# Designing a minibinder against a putative Se/S carrier protein

The surface this binder covers combines a helix, exposed strands and short loops, with charged and hydrophobic side chains close together. It belongs to a putative Se/S carrier protein-like domain-containing protein from a Clostridiales bacterium.

Target sequence: MNDYIIAVFSLRTSTMQFNSALNRGGVKSLVIETPKAASASCGISVRFDIKNLERAKDILKQSGIKNFVRFYRVSFMYNQTRLTPVN

Starting binder, 91 residues: MVRIKFEPATVESFPGRPAIKIYLLELPGLIIYIVEIPEEDRFNGSKYLAEIVDEEEDETTYVYFRSLESAVRFAIDYLLEKREEKRRRAQ

In silico complex, binder last:
Amino acid sequence: MNDYIIAVFSLRTSTMQFNSALNRGGVKSLVIETPKAASASCGISVRFDIKNLERAKDILKQSGIKNFVRFYRVSFMYNQTRLTPVN
Amino acid sequence: MVRIKFEPATVESFPGRPAIKIYLLELPGLIIYIVEIPEEDRFNGSKYLAEIVDEEEDETTYVYFRSLESAVRFAIDYLLEKREEKRRRAQ
Repeated sequence: MNDYIIAVFSLRTSTMQFNSALNRGGVKSLVIETPKAASASCGISVRFDIKNLERAKDILKQSGIKNFVRFYRVSFMYNQTRLTPVN
Repeated sequence: MVRIKFEPATVESFPGRPAIKIYLLELPGLIIYIVEIPEEDRFNGSKYLAEIVDEEEDETTYVYFRSLESAVRFAIDYLLEKREEKRRRAQ
């Protein structure tokens, strides 16, 4: 299993907007159901590859999209999903 | 009046499979289709795809869910969220 990043927003609309912004900016991304461990979420999140984290941060900043909560690294260890906040 | 409609449908993503079309009569330009993902196309336990067609934004978005219940709950909640946004802007 490969680790990935999710971007969490408090609104579904903001989540959709960021997914669109990432793809237009050349960062391949998907919208997925948020892992249960994440708090302050609308139930969906934007998933993308860890190597694109800095590019995704730049796109977020340039986009002006509101209601951003945080990025998490999603890890799979010992049959468990773990979320680690990332800056 | 708030009336959410559920209708049988198909989608281009998986044209040979039945889908559920979900929409609000109040928001005819926003339609969500839910379809079960073929076993060979699944990843990370995602079994259902919601295809969100938004004519106002000229966009189609795909959201992946692990269960039908989660996909349907999302569709209802998202439609109501969008309805509330439009009501606030009209005030």

Every structure and every change in binding described here is computed, not measured. Each design makes two replacements in the binder and is compared with the baseline, the best design so far. Residues belong to the binder unless attributed to the target.

## Design 1

Problem: What do Y62F in strand 5 and E81N in the helix do?

Solution: They are predicted to weaken binding. Glu81 forms a salt bridge with target Arg12 and hydrogen bonds with target Arg12 and Thr13; shorter, uncharged Asn81 holds no steady contact. The binder shifts, and position 62 trades a glancing contact with target Val31 for target Ala37, Tyr72 and Leu83.

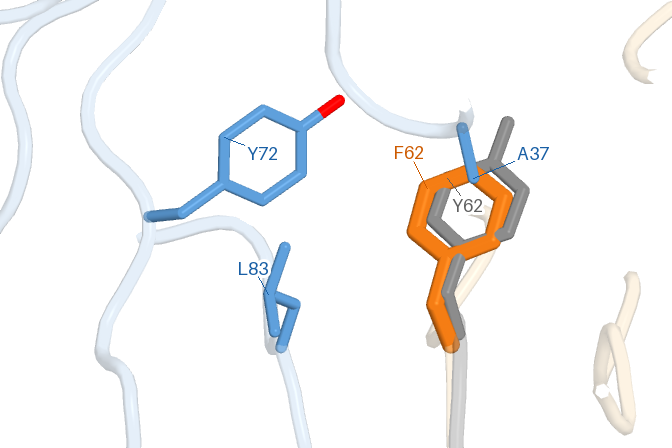
Y62F near target Ala37, Tyr72 and Leu83, with the old binder laid onto the new pose (old side chain gray, new orange, target blue). In every panel, a dashed line is a polar contact in that particular model; the discussion ignores those that don't recur across predictions.

## Design 2

Problem: How do S70N and A75S, both in the helix, fare?

Solution: They are far inferior by the score. Asn70 keeps the serine's hydrogen bond to target Glu33, and position 75 has no steady contact either way. Elsewhere, Val63 leaves target Ile44 and Glu81 loses a hydrogen bond to target Thr13. Which replacement is responsible is unclear.

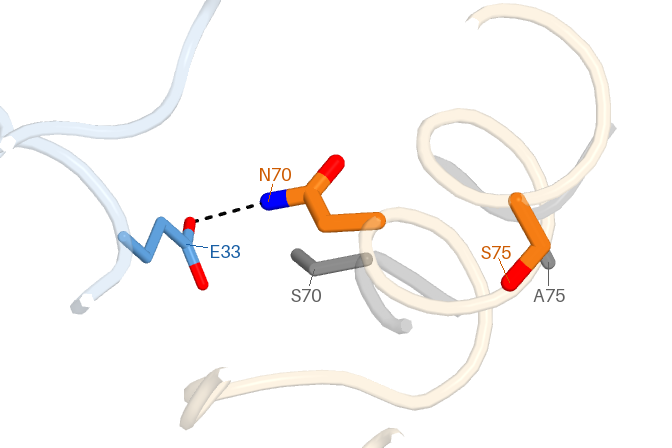
S70N and A75S with target Glu33.

## Design 3

Problem: What follows from F65Y in strand 5 and Y78A in the helix?

Solution: Binding is predicted to weaken sharply, and no reliable complex emerges. In the baseline, Phe65 rests against target Glu33 and Ile44, while Tyr78 covers target Arg12, Thr13 and Met16. Losing that broad ring may be costly, though the added hydroxyl at 65 could also matter.

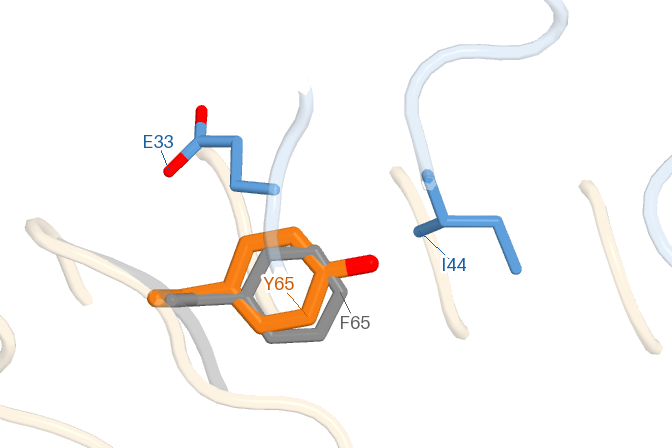
F65Y with target Glu33 and Ile44.

## Design 4

Problem: What if the helix takes E81L and E85G?

Solution: The pair is predicted to be strongly deleterious, leaving the binder's placement uncertain. Leucine cannot reproduce the salt bridge or hydrogen bonds of Glu81. Glu85 only grazes target Thr13, but glycine may loosen the helix.

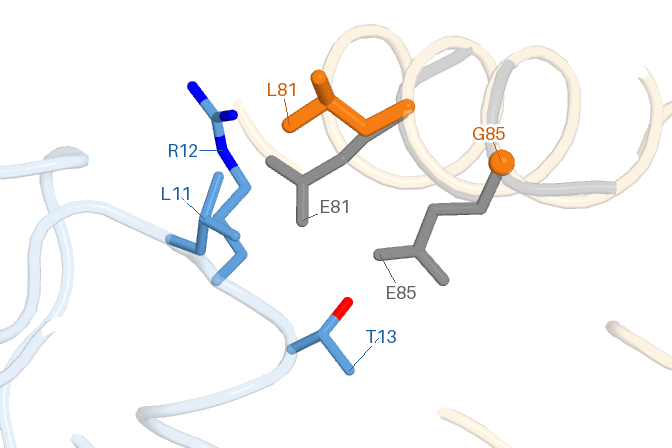
E81L and E85G, laid onto the earlier pose, with target Leu11, Arg12 and Thr13.

## Design 5

Problem: How does loop replacement S67L fare with E81P?

Solution: Together they are predicted to diminish binding. The pose changes, and neither new residue holds a steady contact. Ser67 merely brushes target Glu33, so the likelier cause is proline, which removes the Glu81 network and tends to disrupt helices.

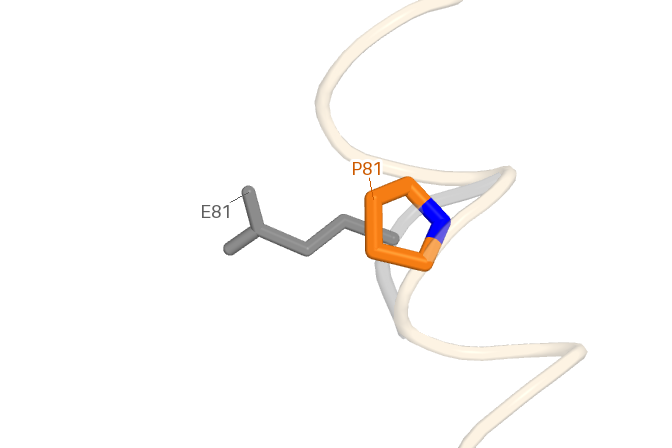
E81P, with the old binder laid onto the new pose and no target residue close enough to draw.

## Design 6

Problem: What comes of V63L in strand 5 with Y78Q?

Solution: This design is much inferior by the score and has no dependable pose. Val63 fits against target Met16, Val31 and Ile44, where leucine may be too long. Glutamine, meanwhile, lacks the flat packing surface of Tyr78.

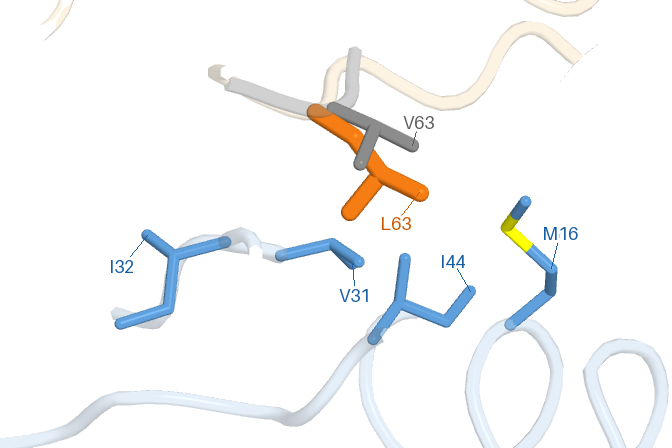
V63L, laid onto the earlier pose, with target Met16, Val31, Ile32 and Ile44.

## Design 7

Problem: What about F43H in a loop and T61I in strand 5?

Solution: They are predicted to diminish binding greatly, and the complex cannot be modelled with confidence. Phe43 lies against target Leu30, and Thr61 against target Met16. Polar histidine may suit the leucine poorly, or isoleucine may fit badly at 61.

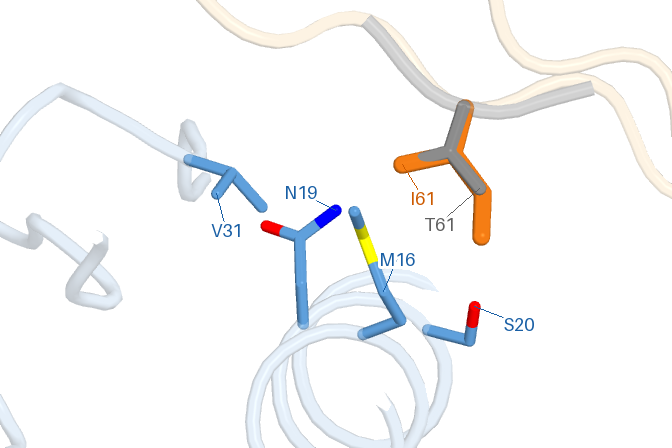
T61I with target Met16, Asn19, Ser20 and Val31.

## Design 8

Problem: What happens with I31T in strand 3 and F65L?

Solution: The pair is predicted to strengthen binding greatly and becomes the baseline. Position 31 has no steady target contact before or after, and Leu65 only skims target Glu33 and Ile44, where phenylalanine packed. Arg66 now lies against target Glu33, while Val63 leaves target Ile44 and Glu59 loses its salt bridge to target Arg24. These contacts do not readily explain the gain; the binder may simply settle better.

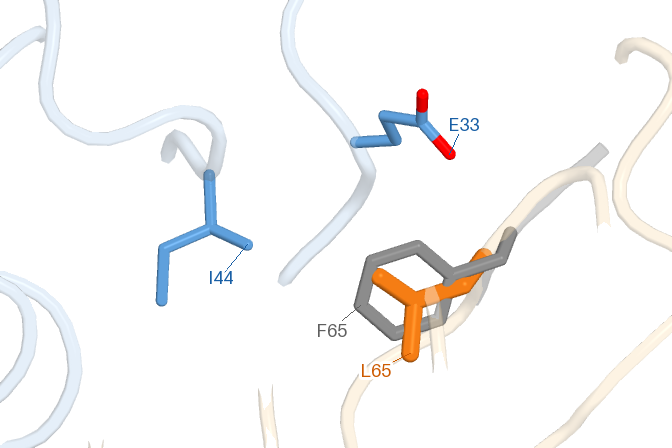
F65L with target Glu33 and Ile44.

## Design 9

Problem: How do the helix neighbors D77S and Y78K perform?

Solution: Binding is predicted to weaken severely. Asp77's salt bridge to target Arg12 and Tyr78's packing both vanish, and the binder moves. Removing a negative charge and adding a positive one probably makes this face unwelcoming to the arginine.

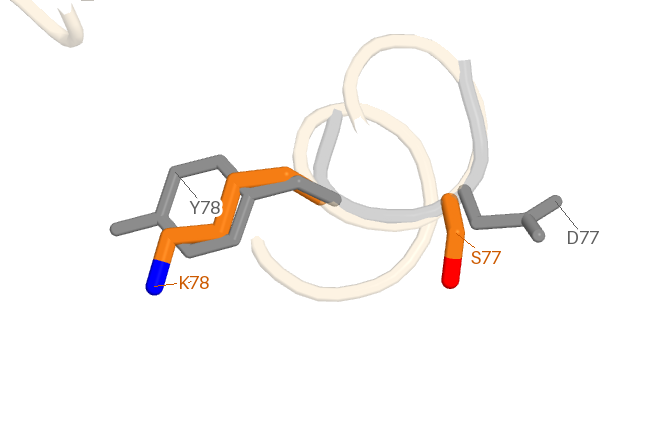
D77S and Y78K, with the old binder laid onto the new pose and no target residue close enough to draw.

## Design 10

Problem: What is the effect of E81A with E85D?

Solution: It is predicted to be highly deleterious. Neither shortened side chain keeps a steady contact. Tyr78 also loses target Arg12 and Thr13, suggesting that Glu81 helps seat the helix. Glu59 loses its hydrogen bond to target Ser20, and new packing between Asn44 and target Tyr4 does not compensate.

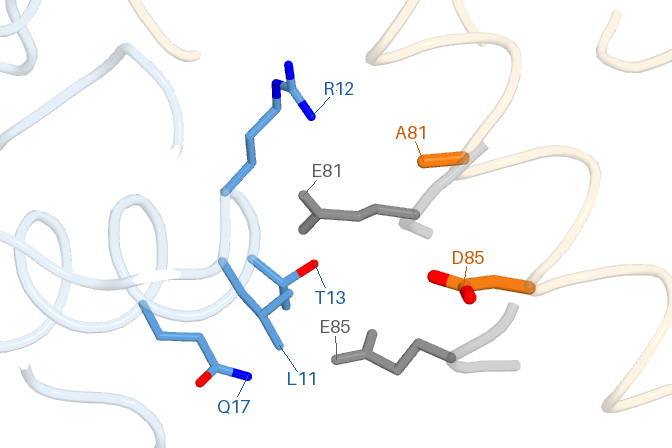
E81A and E85D with target Leu11, Arg12, Thr13 and Gln17.

## Design 11

Problem: Where do Y23R in strand 2 and Y78F lead?

Solution: They are predicted to be neutral, so the baseline stays. Position 23 has no steady target contact in either form. Phe78 covers target Arg12, Thr13 and Met16 as tyrosine does, suggesting that the ring matters more than its hydroxyl.

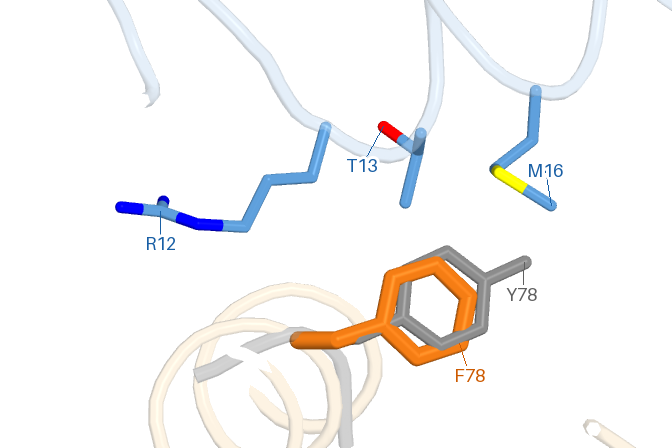
Y78F with target Arg12, Thr13 and Met16.

## Design 12

Problem: And if Y78F accompanies loop replacement R42W?

Solution: The design is about equal by the score and is not kept. Neither arginine nor tryptophan at 42 engages the target steadily, and Phe78 again preserves the tyrosine's packing.

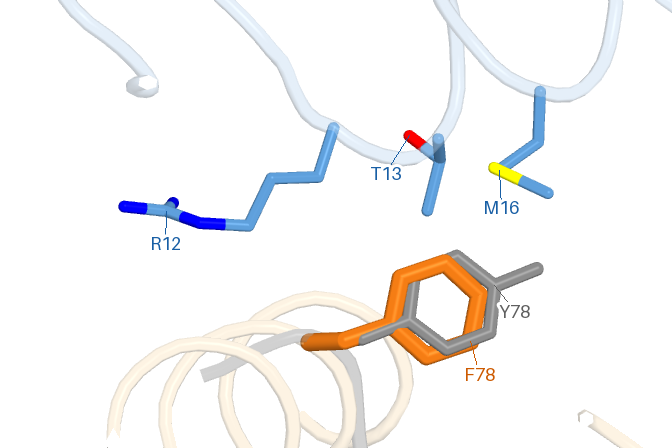
Y78F with target Arg12, Thr13 and Met16.

## Design 13

Problem: What do loop replacement N44P and T61E do?

Solution: They are predicted to boost binding, and this becomes the baseline. Glu61 packs against target Met16, which Thr61 only brushes in the preceding baseline, perhaps because glutamate reaches farther. Pro44 gives up a hydrogen bond to target Tyr4 but may stiffen its loop. Glu59 also loses its hydrogen bond to target Ser20. Either replacement could account for the gain.

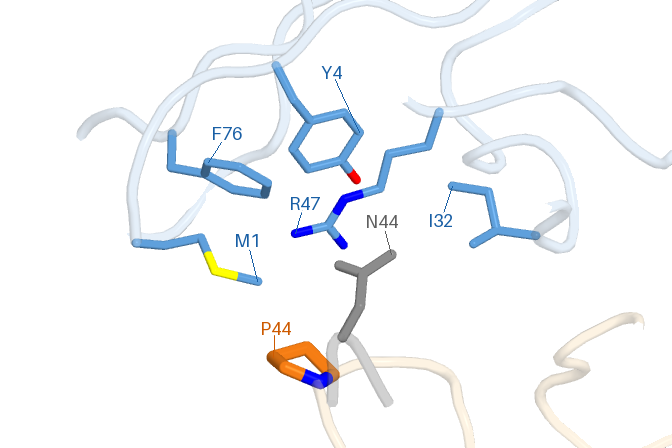
N44P with target Met1, Tyr4, Ile32, Arg47 and Phe76.

## Design 14

Problem: How does loop replacement R66Y fare with D77E?

Solution: The pair is predicted to be neutral and is set aside. Tyr66 loses the arginine's salt bridge to target Glu33 and hydrogen bond to target Thr34, yet still packs against and hydrogen-bonds to that glutamate. Glu77 preserves the salt bridge to target Arg12, so either acid seems to serve.

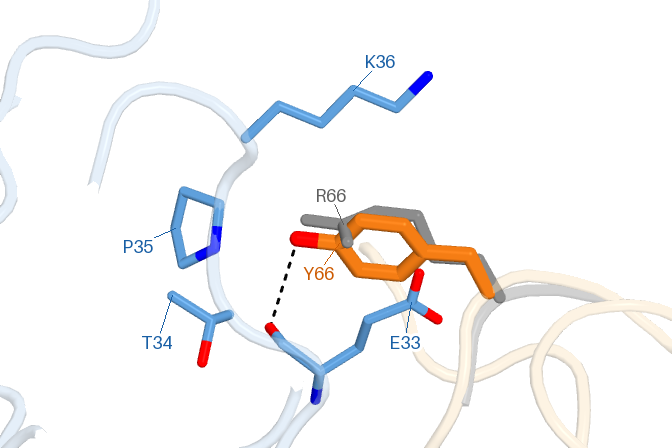
R66Y with target Glu33, Thr34, Pro35 and Lys36.

## Design 15

Problem: What results from S70T and E85H?

Solution: Predicted binding hardly changes, and the baseline stands. Threonine retains a hydroxyl and the hydrogen bond to target Glu33, adding some packing. His85 loses only a faint contact with target Thr13.

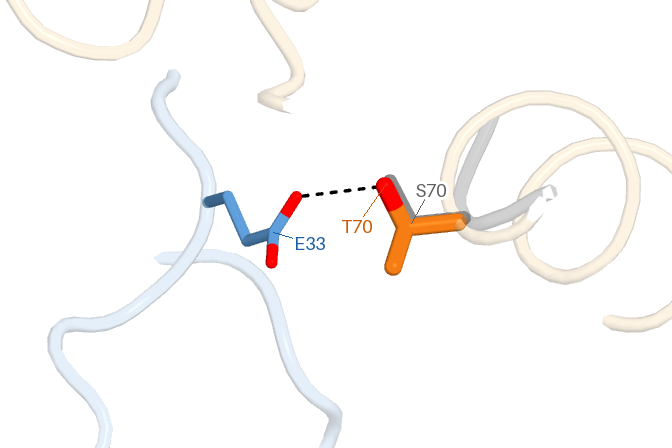
S70T with target Glu33.

## Design 16

Problem: What if L65F is combined with F74N in the helix?

Solution: The design is markedly inferior by the score. Phe74 packs against target Arg12 and Ile44, whereas Asn74 offers only a hydrogen bond to the arginine, and Glu81 stops packing against target Thr13. Phe65 and Val63 regain their packing on target Ile44. The lost ring at 74 may hurt, but so may undoing part of design 8.

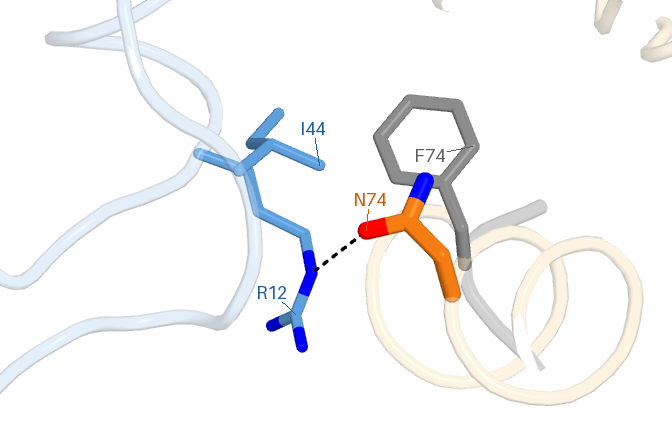
F74N with target Arg12 and Ile44.

## Design 17

Problem: How do V63K and R66L turn out?

Solution: They are predicted to weaken binding drastically, with no trustworthy pose. Lysine puts a charge where valine meets hydrophobic target Met16 and Val31. Leucine lacks Arg66's salt bridge, but so does the tolerated tyrosine, making position 63 the likelier cause.

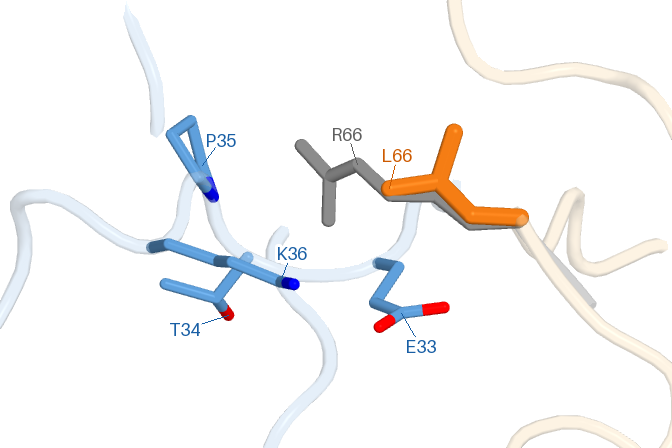
R66L, laid onto the earlier pose, with target Glu33, Thr34, Pro35 and Lys36.

## Design 18

Problem: What comes of L65K with E81Q?

Solution: The pair is predicted to be very deleterious, and the binder finds no convincing position. Glutamine matches Glu81 in size but cannot form its salt bridge to target Arg12. Lys65 may also bring an unwelcome charge near target Ile44.

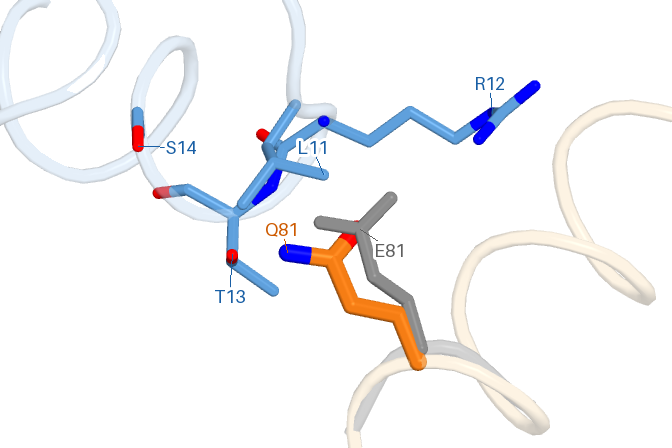
E81Q, laid onto the earlier pose, with target Leu11, Arg12, Thr13 and Ser14.

## The final design

Design 13 is best overall, carrying I31T, N44P, T61E and F65L. It is predicted to bind far more strongly than the start, with a confidently modelled interface.

Final binder: MVRIKFEPATVESFPGRPAIKIYLLELPGLTIYIVEIPEEDRFPGSKYLAEIVDEEEDETEYVYLRSLESAVRFAIDYLLEKREEKRRRAQ

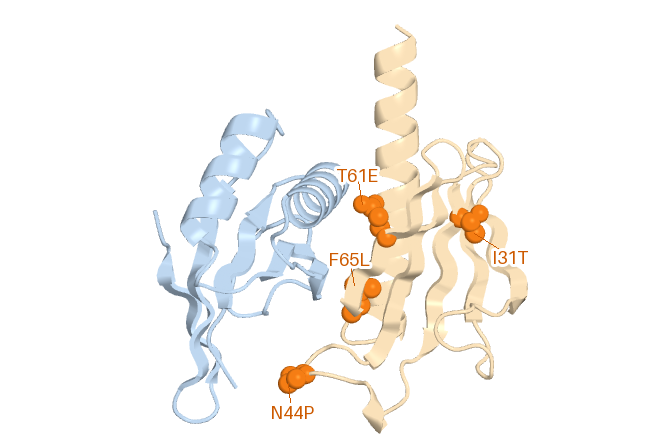
The final complex, with the target pale blue, the binder pale orange and side chains that differ from the start as orange spheres.

## What this target wants

Because replacements come in pairs, each preference is an inference. Facing target Arg12, Thr13 and Met16, the predictions favor a binder helix with glutamate at 81, either acid at 77, tyrosine or phenylalanine at 78, and phenylalanine at 74.

Along the target strand, Tyr64 makes backbone hydrogen bonds with target Val31 and Glu33. Around it, the predictions favor valine at 63, leucine at 65, arginine or tyrosine at 66, and serine or threonine at 70. Ile52 and Glu61 rest against target Met16, and Phe43 covers target Leu30 and Ile32. Thr31 and Pro44 accompany predicted gains without steady target contacts.

The predictions argue against removing the acids near target Arg12, stripping the rings from 74 or 78, or placing lysine at 63, 65 or 78. More contacts alone do not ensure stronger predicted binding.